Nanobody changes against a Pseudoalteromonas GGDEF domain

The target is a GGDEF domain-containing protein from Pseudoalteromonas. The site is a largely helical surface with adjoining loops, where hydrophobic side chains lie among charged and polar ones.

Target sequence: MLIIDIDHFKSINDEFGHDVGDIILKLLANKYNDIFVDNAQFARLGGEEFGGYLPTSKMLQVSDFCQHLIDLAHSINVKNVRHLTVSIGVAKQTPNEPLDKVMKRAEQALYVAKQTGRDRFEIAPN

Starting nanobody: QVQLQESGGGLVQPGGSLRLSCSASGSIANFILMGWYRQALGKQRELVANITKKGRMDYIDSVKGRFTISRDNAKNMVYLQMNSLKPEDTAVYFCNALPSRSSEDGGYYTYWGQGTQVTVSS

Numbering runs sequentially along each chain, without an antibody scheme, and residues are the nanobody's unless marked as the target's. All structures and binding outcomes here are computed, not measured. Each candidate is made from, and compared with, the best so far, called the working design.

Does predicted binding go down after K53R+S103G? No, it goes up, and both changes are kept. In CDR2, Lys53 has no steady contact, whereas Arg53 forms a salt bridge with target Asp38, plausibly helped by its longer reach. Position 103 in CDR3 stays free of contacts, though its contribution cannot be separated.

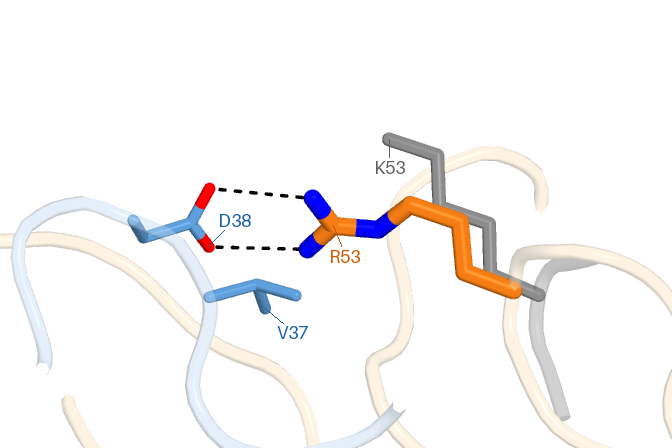
K53R near target Val37 and Asp38, with the old side chain gray, the new one orange and target residues blue. These views use one predicted model apiece and draw its polar contacts as dashes; the text follows the consensus of the predictions, so the two can differ.

Does T52S+S100Y+S102R retain, exceed or fall short of the working design's predicted binding? It falls far short, with no reliable pose. Thr52 rests against target Asp34, Ser100 grazes target Asp38, and Ser102 has no steady partner. The bulkier CDR3 side chains may fit poorly, but the cause is unresolved.

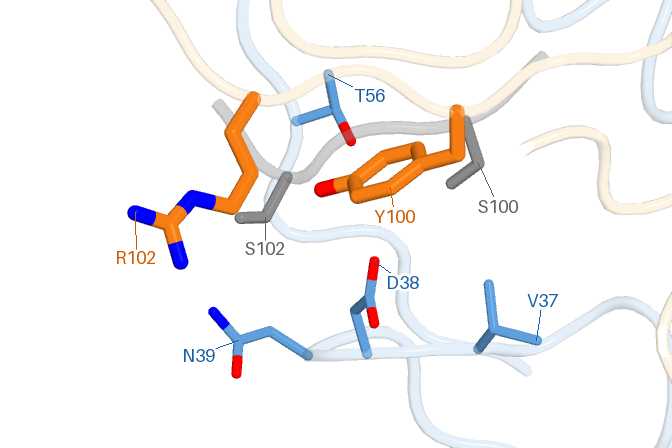
S100Y and S102R near target Val37, Asp38, Asn39 and Thr56.

How does I32D+L33R+S102A look for binding? Very poor: predicted binding deteriorates sharply and the pose becomes uncertain. In CDR1, Ile32 covers target Ile35 and Val37, while Leu33 leans on target His68. Burying charges at these hydrophobic contacts is probably costly.

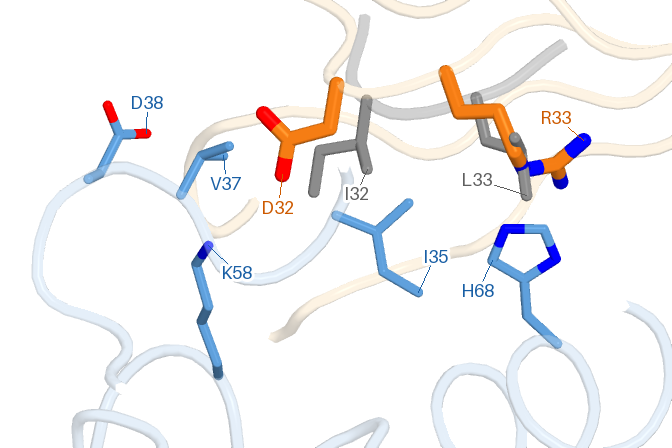
I32D and L33R near target Ile35, Val37, Asp38 and His68.

True or false: K54R+Y59G+S102G strengthens predicted binding. False; it becomes far weaker, without a dependable pose. Lys54 and Tyr59 of CDR2 only brush target Asp34 and Ser75, respectively, so the contacts do not explain the loss.

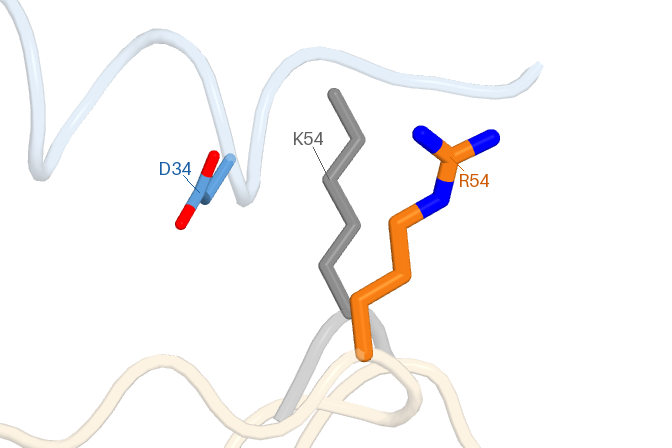
K54R near target Asp34, with the variant laid onto the earlier pose.

Does I32V+T52S affect how the nanobody binds? It seems to: predicted binding weakens. Val32 still meets target Ile35 and Val37, and Ser52 adds a hydrogen bond to target Asp34, but Arg53 loses its salt bridge. That loss, or valine's smaller surface, may outweigh the new bond.

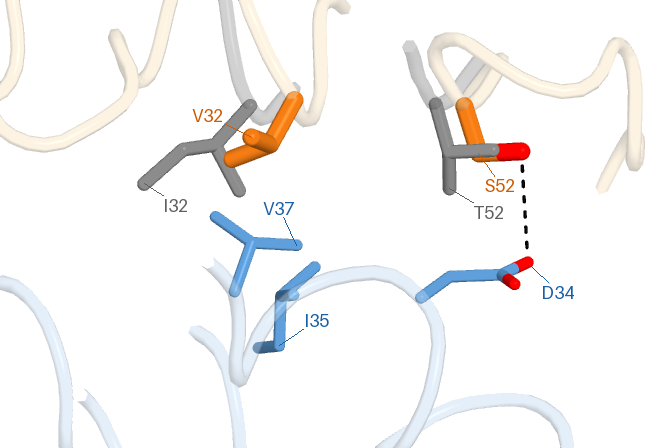
I32V and T52S near target Asp34, Ile35 and Val37.

What happens to binding with M34I+T52S+D58N? It is predicted to improve, and this becomes the working design. Ser52 again hydrogen-bonds to target Asp34. In CDR2, Asp58's salt bridge with target Lys31 gives way to a hydrogen bond from Asn58, which also packs against target Leu72. A neutral amide may suit that hydrophobic neighbor better. Position 34 has no steady contact before or after, and no single change can take the credit.

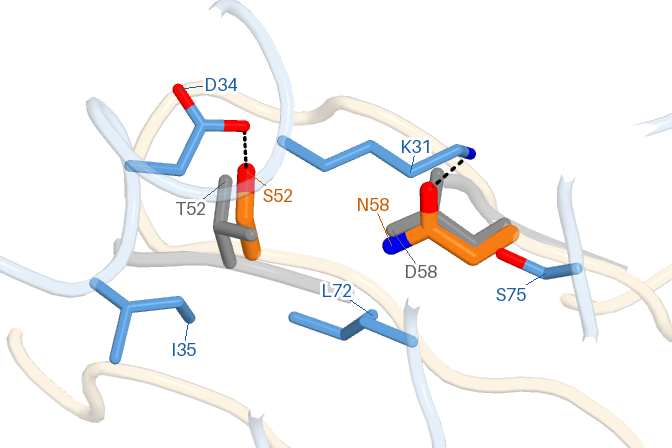
D58N and T52S near target Lys31, Asp34, Ile35 and Leu72.

Is binding expected to drop after D105S+Y108K+Y109F? Yes, it drops. In CDR3, Tyr108 lies against target Leu54, Lys58 and Phe65, whereas Lys108 merely grazes target Gln61. Ser105 gives up Asp105's contact with target Leu60, which Phe109 picks up. Losing the ring at 108 is a plausible cause.

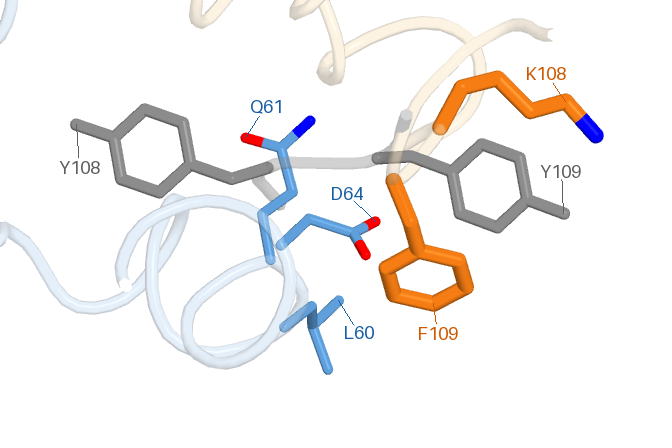
Y108K and Y109F near target Leu60, Gln61 and Asp64, with the old binder laid onto the new pose.

Would N58Q+L98H match, beat or trail the working design? It is predicted to trail badly, with no convincing pose. Glutamine lengthens the side chain that fits between target Lys31 and Leu72, and histidine makes CDR3's leucine contact with target His68 more polar. Either could disturb the fit.

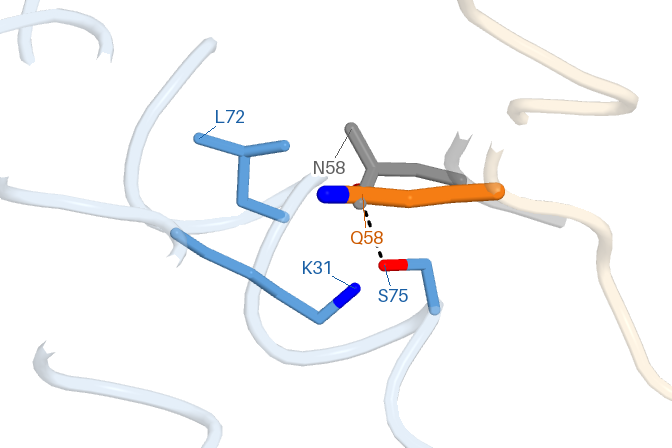
N58Q near target Lys31, Leu72 and Ser75.

What is the outlook for D105W+Y108I+T110E? Bleak: modelled binding falls steeply, and no pose is trustworthy. Besides replacing the Tyr108 ring and adding bulk near target Leu60, this removes Thr110, which hydrogen-bonds to target His68 and sits against target Asp64. A glutamate there could be repelled by the aspartate.

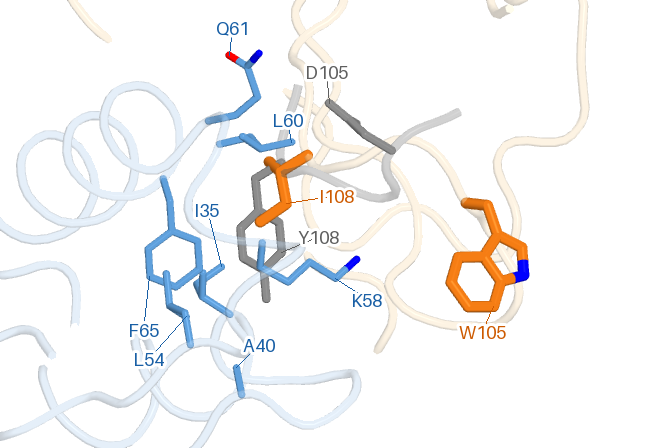
Y108I and D105W near target Leu54, Lys58, Leu60 and Phe65, with the variant laid onto the earlier pose.

True or false: N58F+Y109K improves binding in the model. False; it becomes much weaker and the placement is uncertain. Phenylalanine cannot make Asn58's hydrogen bond to target Lys31, and lysine replaces a ring resting on target Gln61. Both may matter.

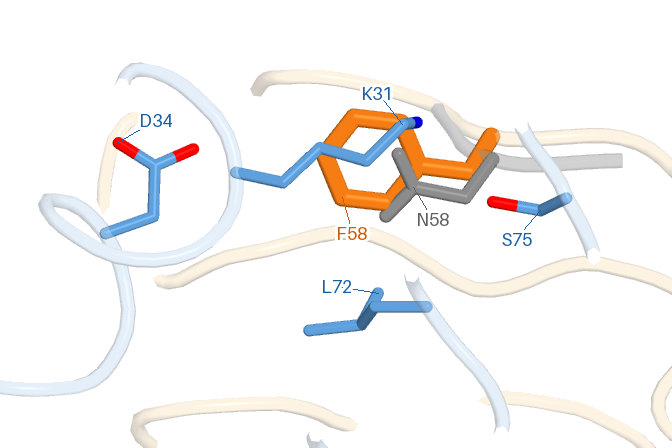
N58F near target Lys31, Asp34, Leu72 and Ser75.

Does Y59G+Y108N make a difference? Apparently so: computed binding weakens. Position 59 loses its backbone hydrogen bond to target Asn77. Asn108 only skims target Leu60 and Asp64, and seems too small and polar to cover target Leu54 and Phe65 as tyrosine does.

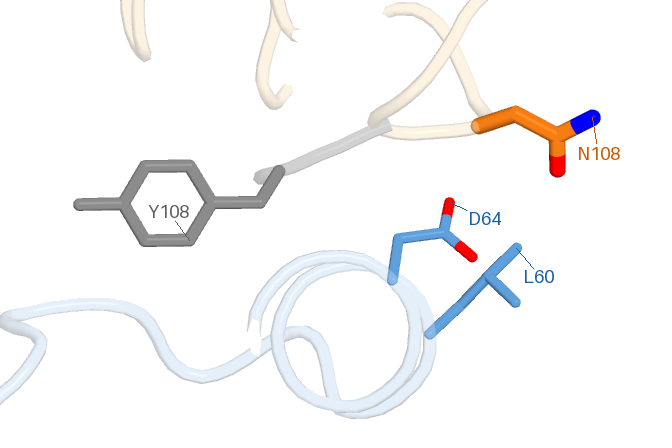
Y108N near target Leu60 and Asp64, with the old binder laid onto the new pose.

What follows from L33V+Y108F+Y109F? Predicted binding gets far weaker, although both phenylalanines preserve the tyrosines' packing. The shorter Val33 loses target Ile35 and scarcely reaches target His68, while Thr110's hydrogen bond to that histidine disappears. The shortened side chain or the missing tyrosine hydroxyls could be responsible.

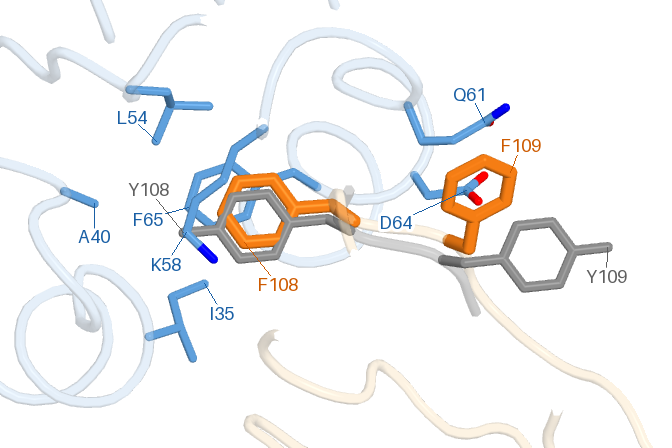
Y108F and Y109F near target Leu54, Lys58, Gln61 and Phe65.

Does S52D+R56Y lower predicted binding? Yes, greatly, leaving no reliable pose. Ser52 hydrogen-bonds to target Asp34, and Arg56 of CDR2 forms a salt bridge with it. The changes remove a positive partner and bring in a negative one, which probably repels that aspartate.

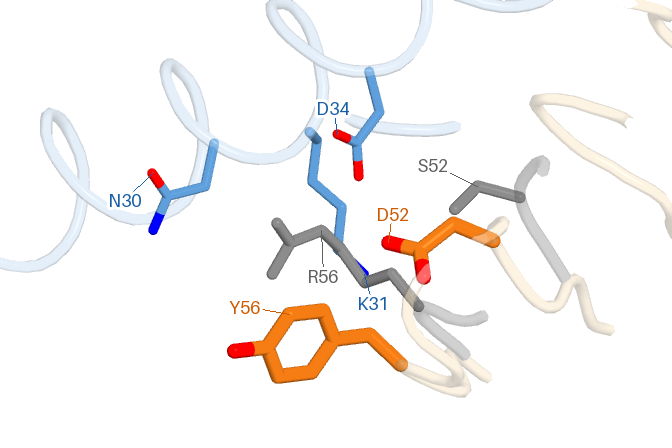
R56Y and S52D near target Asn30, Lys31 and Asp34.

Does N50I+R56K keep, surpass or fall below the working design's modelled binding? It falls far below, and the pose is in doubt. Asn50 of CDR2 makes only glancing contact with target Leu72. Lysine keeps Arg56's charge but may pack less well along target Asn30, Lys31 and Asp34. This pair alone cannot show which change matters.

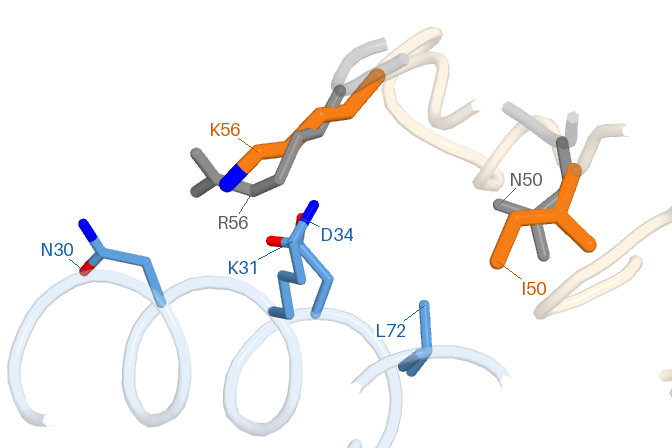
R56K and N50I near target Asn30, Lys31, Asp34 and Leu72.

How does R53S+Y108T look? Very poor, with a large predicted loss. Ser53 forfeits the salt bridge to target Asp38, and Thr108 leaves tyrosine's packing site, just brushing target Asp64. Both side chains appear too short to reach the former partners.

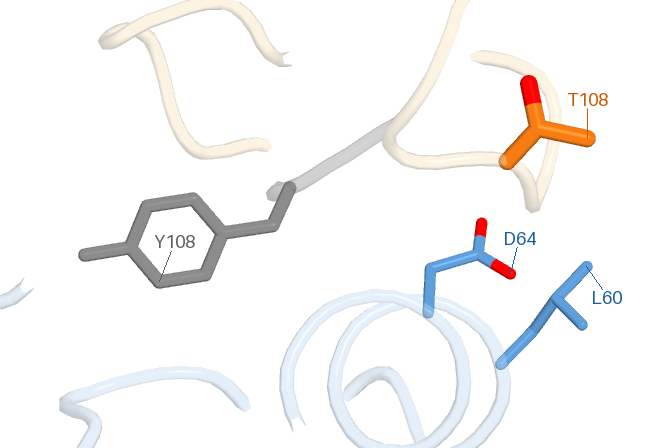
Y108T near target Leu60 and Asp64, with the old binder laid onto the new pose.

True or false: Y59P+G107S+Y108R strengthens predicted binding. False; it gets weaker. Pro59, which has no backbone NH, loses the hydrogen bond to target Asn77. Neither Ser107 nor Arg108 makes a steady contact, suggesting that a long, charged side chain is no substitute for Tyr108 on this mostly hydrophobic patch.

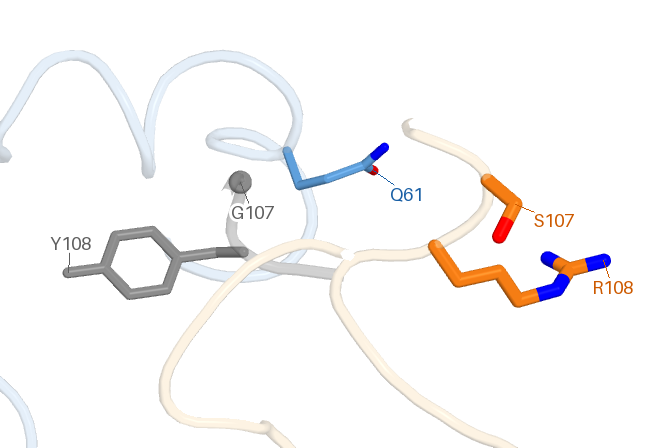
Y108R and G107S near target Gln61, with the old binder laid onto the new pose.

Does P99V+G106S alter binding? It seems to: predicted binding improves, and both changes are kept. Neither new CDR3 residue steadily touches the target, and position 106 loses a backbone hydrogen bond to target Lys58. However, Leu98 regains packing on target Phe65, and Ser100 trades its own bond to target Lys58 for one to target Asp38. Replacing a proline and a glycine may let the loop settle differently.

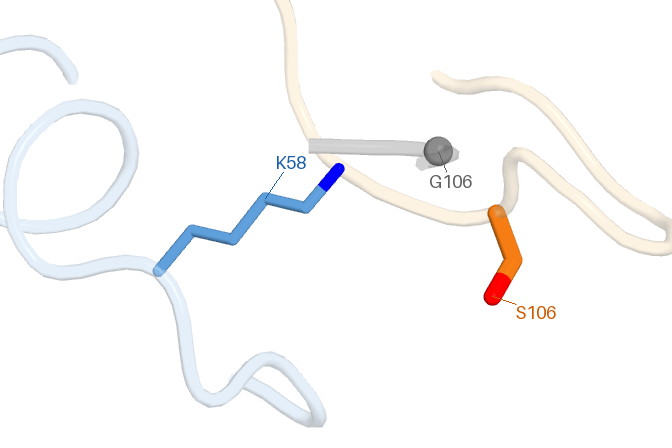
G106S near target Lys58.

What happens with R56K+Y59F+N96G? Predicted binding is roughly unchanged, so the working design stays. Lys56 keeps the salt bridge to target Asp34 but loses arginine's packing, Phe59 touches as lightly as tyrosine, and Gly96 drops a faint contact with target His68. Framework Tyr37 also loses target Asp71, without evident cost. Lysine's acceptability here casts suspicion on N50I in the earlier pair, though the accompanying residues differ.

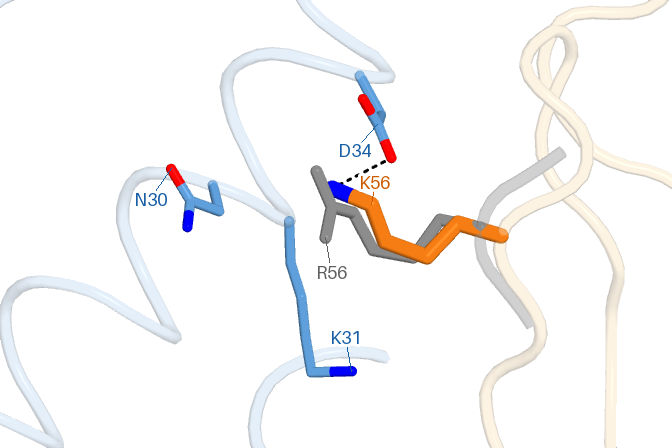
R56K near target Asn30, Lys31 and Asp34.

The best design overall carries M34I+T52S+K53R+D58N+P99V+S103G+G106S. It is predicted to bind far better than the start, with a confidently modelled interface.

Final nanobody: QVQLQESGGGLVQPGGSLRLSCSASGSIANFILIGWYRQALGKQRELVANISRKGRMNYIDSVKGRFTISRDNAKNMVYLQMNSLKPEDTAVYFCNALVSRSGEDSGYYTYWGQGTQVTVSS

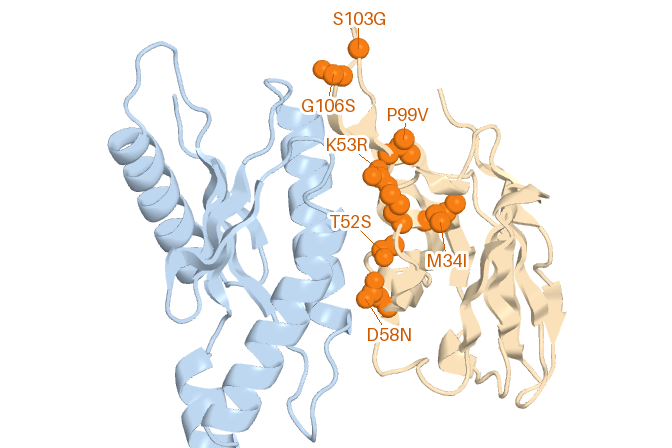
The final complex, with the target pale blue, the nanobody pale orange and side chains that differ from the start as orange spheres.

The predictions favor hydrophobic side chains over the target's middle patch: Ile32 on target Ile35 and Val37, Leu33 on target Ile35 and His68, and Leu98 on target Phe65 and His68. They also favor Tyr108, which in the final model packs against target Ala40, Leu54, Pro55 and Phe65 and hydrogen-bonds to the backbone of target Val37, Asp38 and Ala40. Every candidate replacing it fares worse, though always alongside other changes.

Around these, the models prefer positive charges and small polar groups: Arg56 (or possibly lysine) and Ser52 at target Asp34, Arg53 and Ser100 at target Asp38, Asn58 between target Lys31 and Leu72, and Thr110 at target Asp64 and His68. They disfavor candidates that charge or shorten the hydrophobic contacts, enlarge position 58, or place acids beside target Asp34 or Asp64.